Mutating a nanobody against a halobacterial DUF4440 protein

The target is a DUF4440 domain-containing protein from Halobacteria: MPSHATCRREIESLHAFFVDWYTGQATANAYDRVERALGADFEMVTPDGERREYAAVVDAIRNRYADREPGTFDIEIRNVETRYANDDCRLLRYEEWQETPDGTTGRVSTVLFEEDPDAPGDVVWRDLHETWLDGPDSDQA

The starting nanobody, numbered sequentially along its chain, is: DVQLQASGGGSVQAGGSLRLSCVASQNISIFNAMGWYRQVPGSQRERVALIFREMTQYAGSVEGRFTISRDNAKNSIYLQMNNLKPEDSAVYYCRALTKFSYWGQGTQVTVSS

The predicted pose of the binder on its target:
């Protein structure tokens, strides 16, 4: 059973890696961190509603190395909560808050992890669904 | 500190070629990455090409036409620009990245129809 603490550490660790990757602080060999973290059948839905499979996600992240200036991009993970768990998997909800020169954006995410002792965090990302916290349909002022 | 000198800009007809050079004041092996960016007045600076260890990355609009390269002995990177189009006209900047980002002064590229 993948523990809550193991899953939380993987969420935090992978997002710390994204900060290093997008600001050019990661080394080239570190990129296999993403490839090893995602399950072979991984799929996500982006906050804009796009479905992406393993290869597209890996390529998109790879193409964003050093996309941000150092010191101008940060990610904070908040409110990690288990929603379901069994012997093989854990479903969690959490918030991802990104800070950029243009301000702060937030998304809420639901993730399914499967246990995998060969993965960097002992779990693989199986499925991910992201939603904007302040969505585009906000004319309800 | 790190100084970057970009050169090789100029005017060329559409379909022509130019080669940009960027010379660093320090050994370029210390940088995590080096690259070329471009900017037209009133727009944000856009990444054109990046060299990062043994990897290269290109903007989709230039892939297949531009080639970034590195010469460690000359502390330089280059951008070979082939089959130039009017939309490639911009000021081109080189960048070197450690824990800080260093930028060269720009070199103007102008492509006429």
């Amino acid at each position: 059973m993948p523990s809550h603490a193991t899953c939380r550490r993987e969420i935090e660790s992978l997002h710390a890696f994204f900060v290093d990757w997008y600001t050019g602080q990661a080394t080239a060999n570190a990129y296999d961190r993403v490839e090893r973290a995602l399950g072979a059948d991984f799929e996500m839905v982006t906050p804009d509603g796009e479905r992406r499979e393993y290869a597209a996600v890996v390529d998109a992240i790879r193409n964003r190395y050093a996309d941000r200036e150092p010191g101008t991009f940060d990610i904070e993970i908040r409110n990690v909560e288990t929603r379901y768990a069994n012997d093989d998997c854990r479903l969690l909800r959490y918030e991802e808050w990104q800070e950029t020169p243009d301000g702060t954006t937030g998304r809420v995410s639901t993730v399914l992890f499967e246990e995998d002792p060969d993965a960097p965090g002992d779990v693989v990302w199986r499925d991910l669904h992201e939603t904007w916290l302040d969505g585009p349909d906000s004319d309800q002022a | 500190d790190v100084q970057l000198q970009a050169s090789g800009g100029g005017s060329v007809q559409a379909g022509g070629s130019l080669r940009l050079s960027c010379v660093a004041s320090q050994n370029i092996s210390i940088f995590n990455a080096m690259g070329w960016y471009r900017q037209v007045p009133g727009s944000q600076r856009e990444r054109v090409a990046l060299i990062f260890r043994e990897m290269t990355q290109y903007a989709g609009s230039v892939e297949g036409r531009f080639t970034i390269s590195r010469d460690n002995a000359k502390n330089s990177i280059y951008l070979q620009m082939n089959n130039l189009k009017p939309e490639d006209s911009a000021v081109y900047y080189c960048r070197a990245l450690t824990k800080f980002s260093y930028w060269g002064q720009g070199t103007q590229v102008t492509v006429s129809s």

All structures and changes in binding described here are computational predictions, not measurements.

What happens with isoleucine in place of the binder's Lys99, which only grazes the target's Gln25 and Pro70? Computed binding goes down sharply, and the variant cannot be placed reliably on the target. The lysine's sparse contacts do not explain so large a loss.

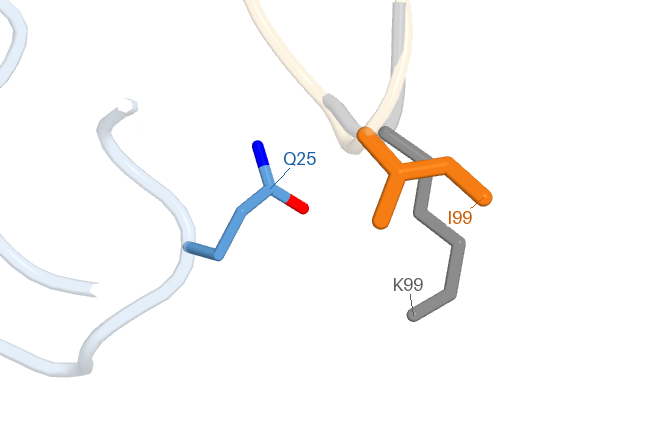
Isoleucine (orange) in place of Lys99 (gray), overlaid on the earlier pose, with target Gln25 in blue. In every panel, a dashed line is a polar contact in that particular model; the discussion ignores those that don't recur across predictions.

The binder's Phe52 rests against the target's Trp21, Ala28 and Tyr65, so how does alanine fare in its place? Predicted binding is greatly improved, and this becomes the running best. Alanine keeps only the Tyr65 contact, while binder Met55 also reaches that tyrosine and binder Arg53 shifts from target Ala28 to Asn29. Removing the ring may let its neighbours settle better.

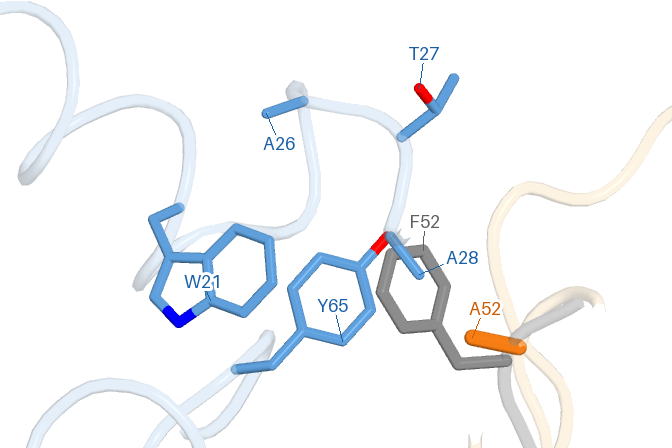
Alanine in place of Phe52, with target Trp21, Ala26, Thr27, Ala28 and Tyr65.

What about glutamate in place of Arg53, now against target Asn29, together with asparagine in place of Thr98, whose backbone hydrogen-bonds to target Gln25? This variant is expected to be a stronger binder, and both mutations are kept. Glu53 hydrogen-bonds to the backbone and side chain of Asn29, while Asn98 preserves the existing bond. The added bonds could explain the gain, though neither mutation is tested alone.

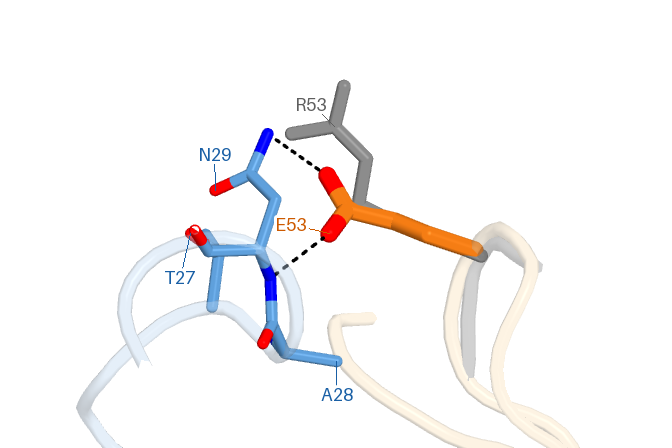
Glutamate in place of Arg53, with target Thr27, Ala28 and Asn29.

How does proline do in place of Ala33, which just brushes target Tyr65? Predicted binding is reduced. Proline lies against target Tyr65 and Ala66, but the binder's Asn32 loses its hydrogen bond to target Gly24, and its Glu53 loses one to target Asn29. The extra packing apparently fails to repay those losses.

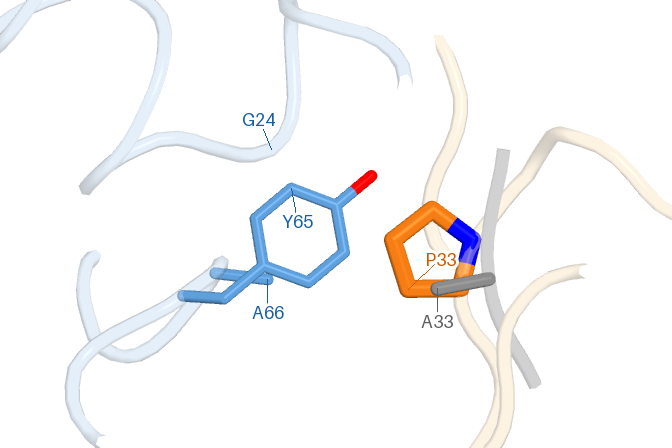
Proline in place of Ala33, with target Gly24, Tyr65 and Ala66.

The binder's Leu50 and Met55 both touch target Tyr65, and the methionine also meets target Ala28 and Arg62. What follows from lysine in place of Leu50 and aspartate in place of Met55? Computed binding falls steeply, and no dependable arrangement of the complex emerges. Burying charges where hydrophobic side chains covered the tyrosine is probably costly, although the two effects cannot be separated.

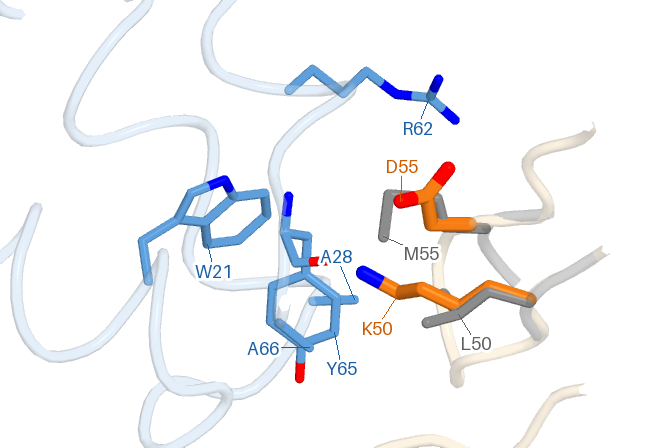
Lysine and aspartate in place of Leu50 and Met55, overlaid on the earlier pose, with target Trp21, Ala28, Arg62, Tyr65 and Ala66.

And if the only mutation is valine in place of that same Met55? The result is expected to be a weaker binder. Valine reaches only target Ala28, and binder Glu53 loses part of its hold on target Asn29. Methionine's length seems to matter here.

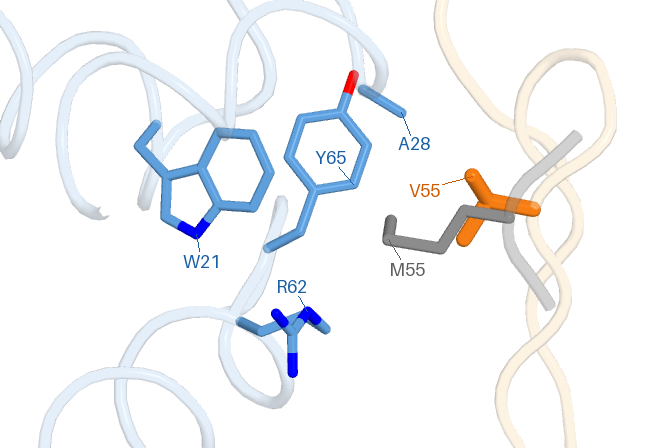
Valine in place of Met55, with target Trp21, Ala28, Arg62 and Tyr65.

What does aspartate do in place of Gln57, which hydrogen-bonds to the target's Arg62 backbone and leans on its Asn63? Computed binding goes down. Only a faint contact with Asn63 remains, probably because aspartate is shorter and cannot donate a hydrogen bond to a backbone carbonyl.

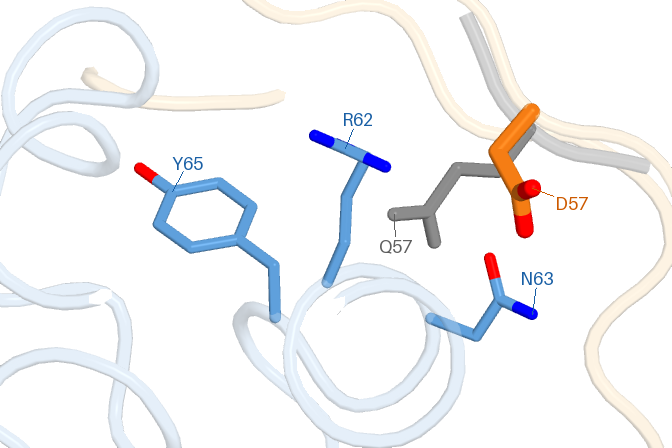
Aspartate in place of Gln57, with target Arg62, Asn63 and Tyr65.

The binder's Leu97 sits against target Gly24, Ala66 and Pro70. What comes of valine in its place? Predicted binding is improved, and valine joins the running best. It retains the Gly24 and Pro70 contacts, while binder Asn32 gains a hydrogen bond to the target's Gln25 backbone and contacts with its Ala26 and Thr27. The smaller side chain may let Asn32 draw closer, outweighing contacts lost by the binder's Glu53, Met55 and Asn98.

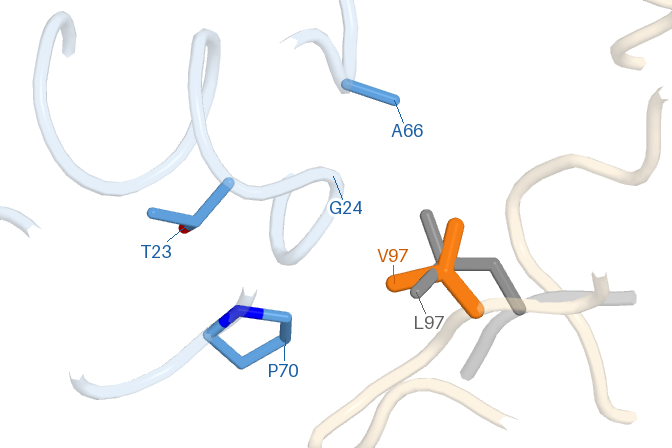
Valine in place of Leu97, with target Thr23, Gly24, Ala66 and Pro70.

With binder Ala33 now resting on target Tyr65, how does proline fare in its place this time? Computed binding again goes down. Proline adds target Ala66, and some contacts form elsewhere, but binder Asn32 loses both its bonds to the target backbone. A rigid neighbour likely holds the asparagine out of position.

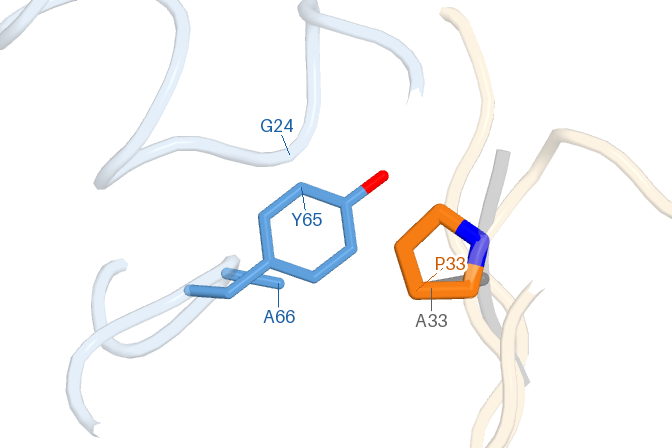
Proline in place of Ala33 in the Val97 design, with target Gly24, Tyr65 and Ala66.

What of glutamine in place of Asn32 itself, which bonds to the backbone of target Gly24 and Gln25 and touches Ala26 and Thr27? Predicted binding is reduced. Glutamine merely lies against Gly24, and binder Ala33 leaves target Tyr65. One extra carbon probably carries the amide past its partners.

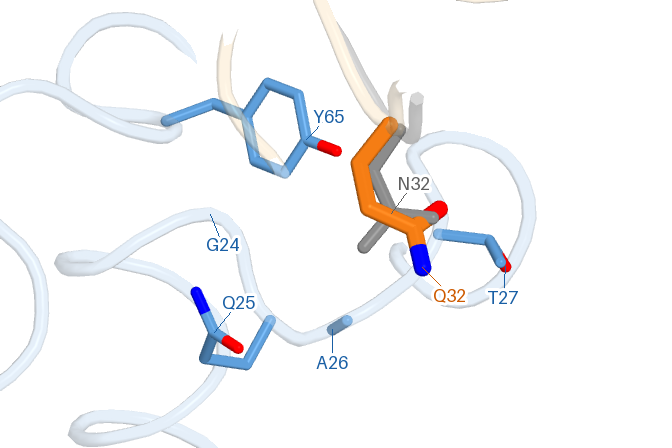
Glutamine in place of Asn32, with target Gly24, Gln25, Ala26, Thr27 and Tyr65.

The binder's Phe100 skims target Pro70, so what does glutamate do in its place? Predicted binding is essentially unchanged, and phenylalanine stays. Glutamate makes equally little contact, suggesting a peripheral position, although binder Asn32 slips off target Ala26.

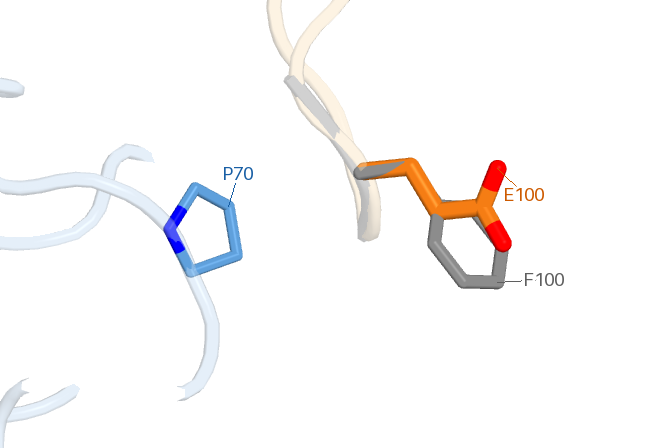
Glutamate in place of Phe100, with target Pro70.

How does serine serve in place of Asn32, along the target's stretch from Gly24 to Thr27? Computed binding drops. Serine keeps only the Gly24 hydrogen bond, and losses elsewhere include the salt bridge from binder Arg47 to target Asp67. With longer and shorter replacements both behind it, asparagine appears to have the reach this loop needs.

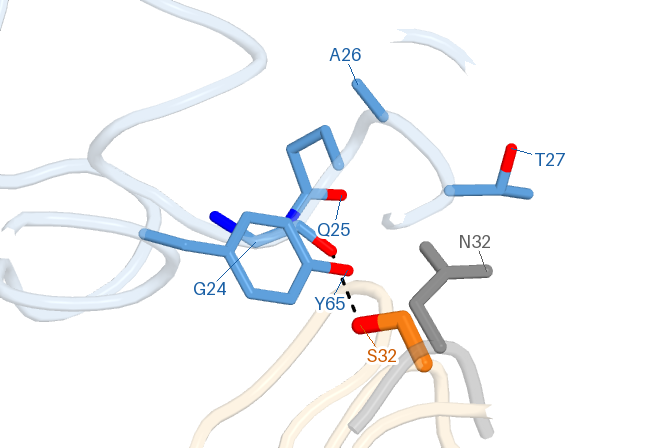
Serine in place of Asn32, with target Gly24, Gln25, Ala26, Thr27 and Tyr65.

And serine in place of Val97, which nestles against target Gly24 and Pro70? This is expected to be a much weaker binder. Serine only brushes target Gly24 and Ala66, and binder Arg47 loses its salt bridge. The position seems to need some nonpolar bulk, with valine fitting better than leucine.

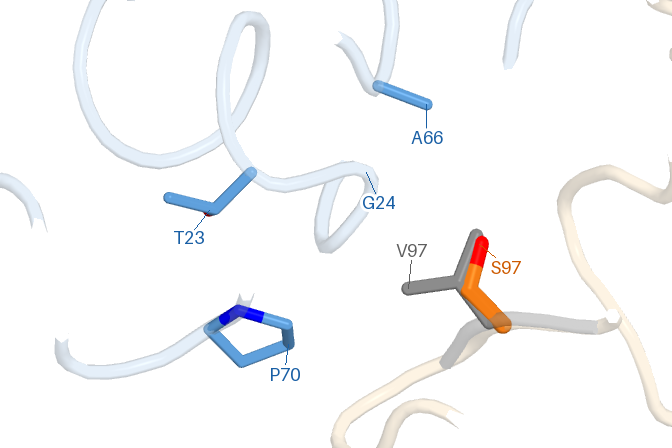
Serine in place of Val97, with target Thr23, Gly24, Ala66 and Pro70.

The binder's Arg95 hydrogen-bonds to the backbone of target Ala66 and Arg68 and forms a salt bridge with Glu69. What happens with tyrosine in its place, plus glycine in place of the lightly engaged Lys99? Predicted binding is greatly reduced. Tyrosine makes only glancing contacts, and glycine scarcely meets target Pro70. Losing arginine's polar network is a plausible cause, but replacing Lys99 was costly before and may contribute.

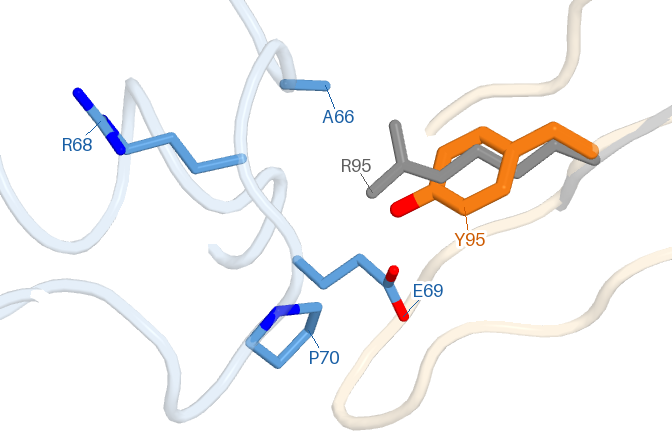
Tyrosine in place of Arg95, with target Ala66, Arg68, Glu69 and Pro70.

What if proline in place of Ala33, beside target Tyr65, comes with leucine in place of Gln57, which bonds to target Arg62? Computed binding stays about level, and neither mutation is kept. Binder Asn32 again loses its hydrogen bonds, while leucine lies against target Arg62 and Asn63. Since proline alone lowers predicted binding, leucine's packing may be compensating.

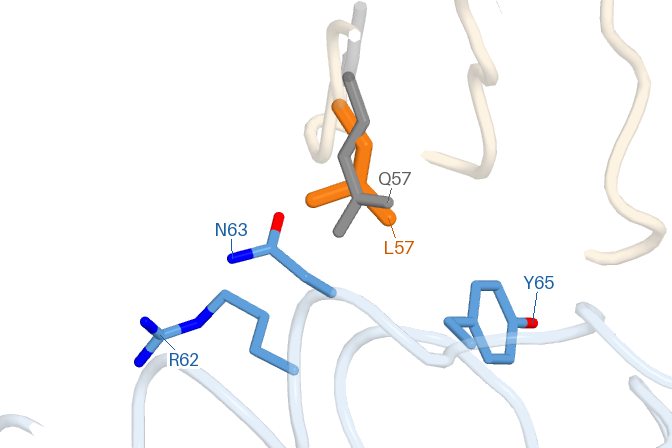
Leucine in place of Gln57, with target Arg62, Asn63 and Tyr65.

How about tyrosine in place of Phe100, at the fringe of target Pro70? Predicted binding holds steady, and the running best stands. Contacts are unchanged, so the added hydroxyl apparently finds no partner.

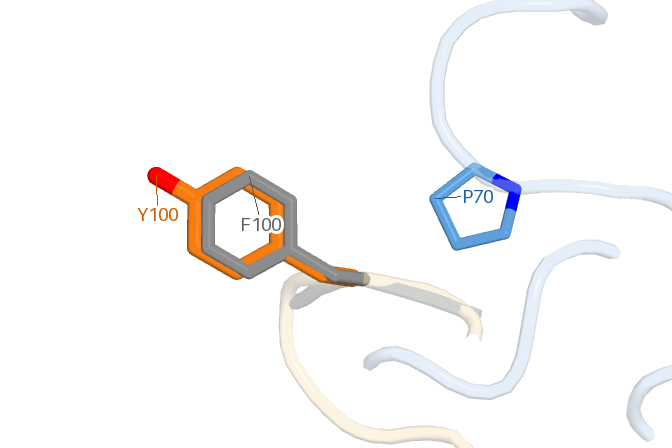
Tyrosine in place of Phe100, with target Pro70.

What results from leucine in place of both Val97, against target Gly24 and Pro70, and Phe100, just near Pro70? Computed binding goes down. Leu97 regains target Ala66 and Leu100 stays marginal, while binder Asn32 loses target Gln25, Ala26 and Thr27. This reverses what valine alone achieved, pointing to position 97 as the likely cause.

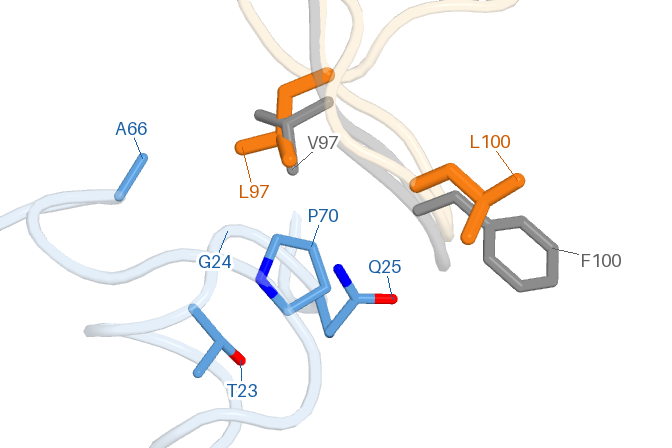
Leucines in place of Val97 and Phe100, with target Thr23, Gly24, Gln25, Ala66 and Pro70.

And what of tyrosine in place of Ala33, on target Tyr65, with histidine in place of Asn98, which now only grazes target Gly24, Gln25 and Pro70? The variant is expected to be a far weaker binder. Tyr33 contacts target Gly24, Tyr65 and Ala66, but His98 finds no lasting partner, and binder Asn32 loses most of its contacts. The bulky ring may displace Asn32, though either mutation could be responsible.

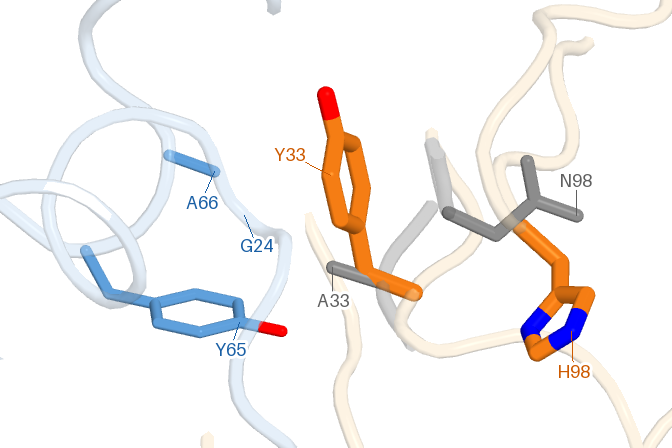
Tyrosine and histidine in place of Ala33 and Asn98, with target Gly24, Tyr65 and Ala66.

The best design overall carries Ala52, Glu53, Val97 and Asn98, and is expected to be a much stronger binder than the starting nanobody. Its sequence is: DVQLQASGGGSVQAGGSLRLSCVASQNISIFNAMGWYRQVPGSQRERVALIAEEMTQYAGSVEGRFTISRDNAKNSIYLQMNNLKPEDSAVYYCRAVNKFSYWGQGTQVTVSS

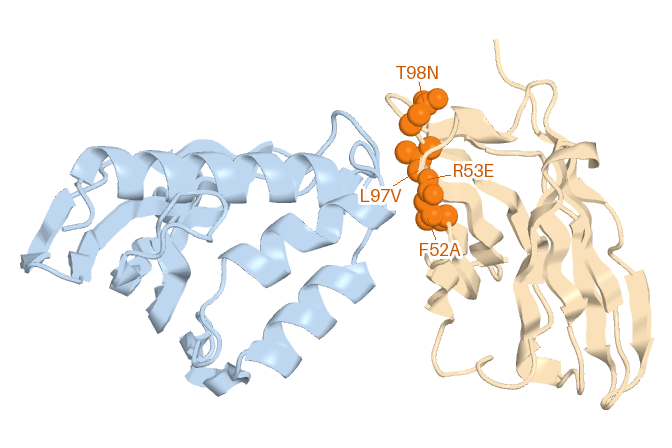
The final complex, with the target pale blue, the binder pale orange and the mutated side chains as orange spheres.

What, then, does this target want from a binder? The predictions favor polar side chains that reach its exposed backbone: Asn32 for target Gly24 and Gln25, Gln57 for target Arg62, and Arg95 for target Ala66 and Arg68. The favored design also holds target Glu69 with the binder's Arg95, Ser101 and Trp103, pairs target Asp67 with binder Arg47, and covers target Tyr65 with nonpolar binder residues, small at Ala33 and Ala52 and longer at Leu50 and Met55. A compact valine at binder position 97 suits target Gly24 and Pro70, while position 100 tolerates quite different side chains.

The predictions argue against resizing the binder's Asn32, placing proline beside it without compensation, shortening Met55, or using aspartate at 57, serine at 97 or isoleucine at 99. Paired mutations also cast doubt on charges at 50 and 55 and on tyrosine at 33 or 95. Extra contact at one position counts for little when it costs a neighbour its hydrogen bonds.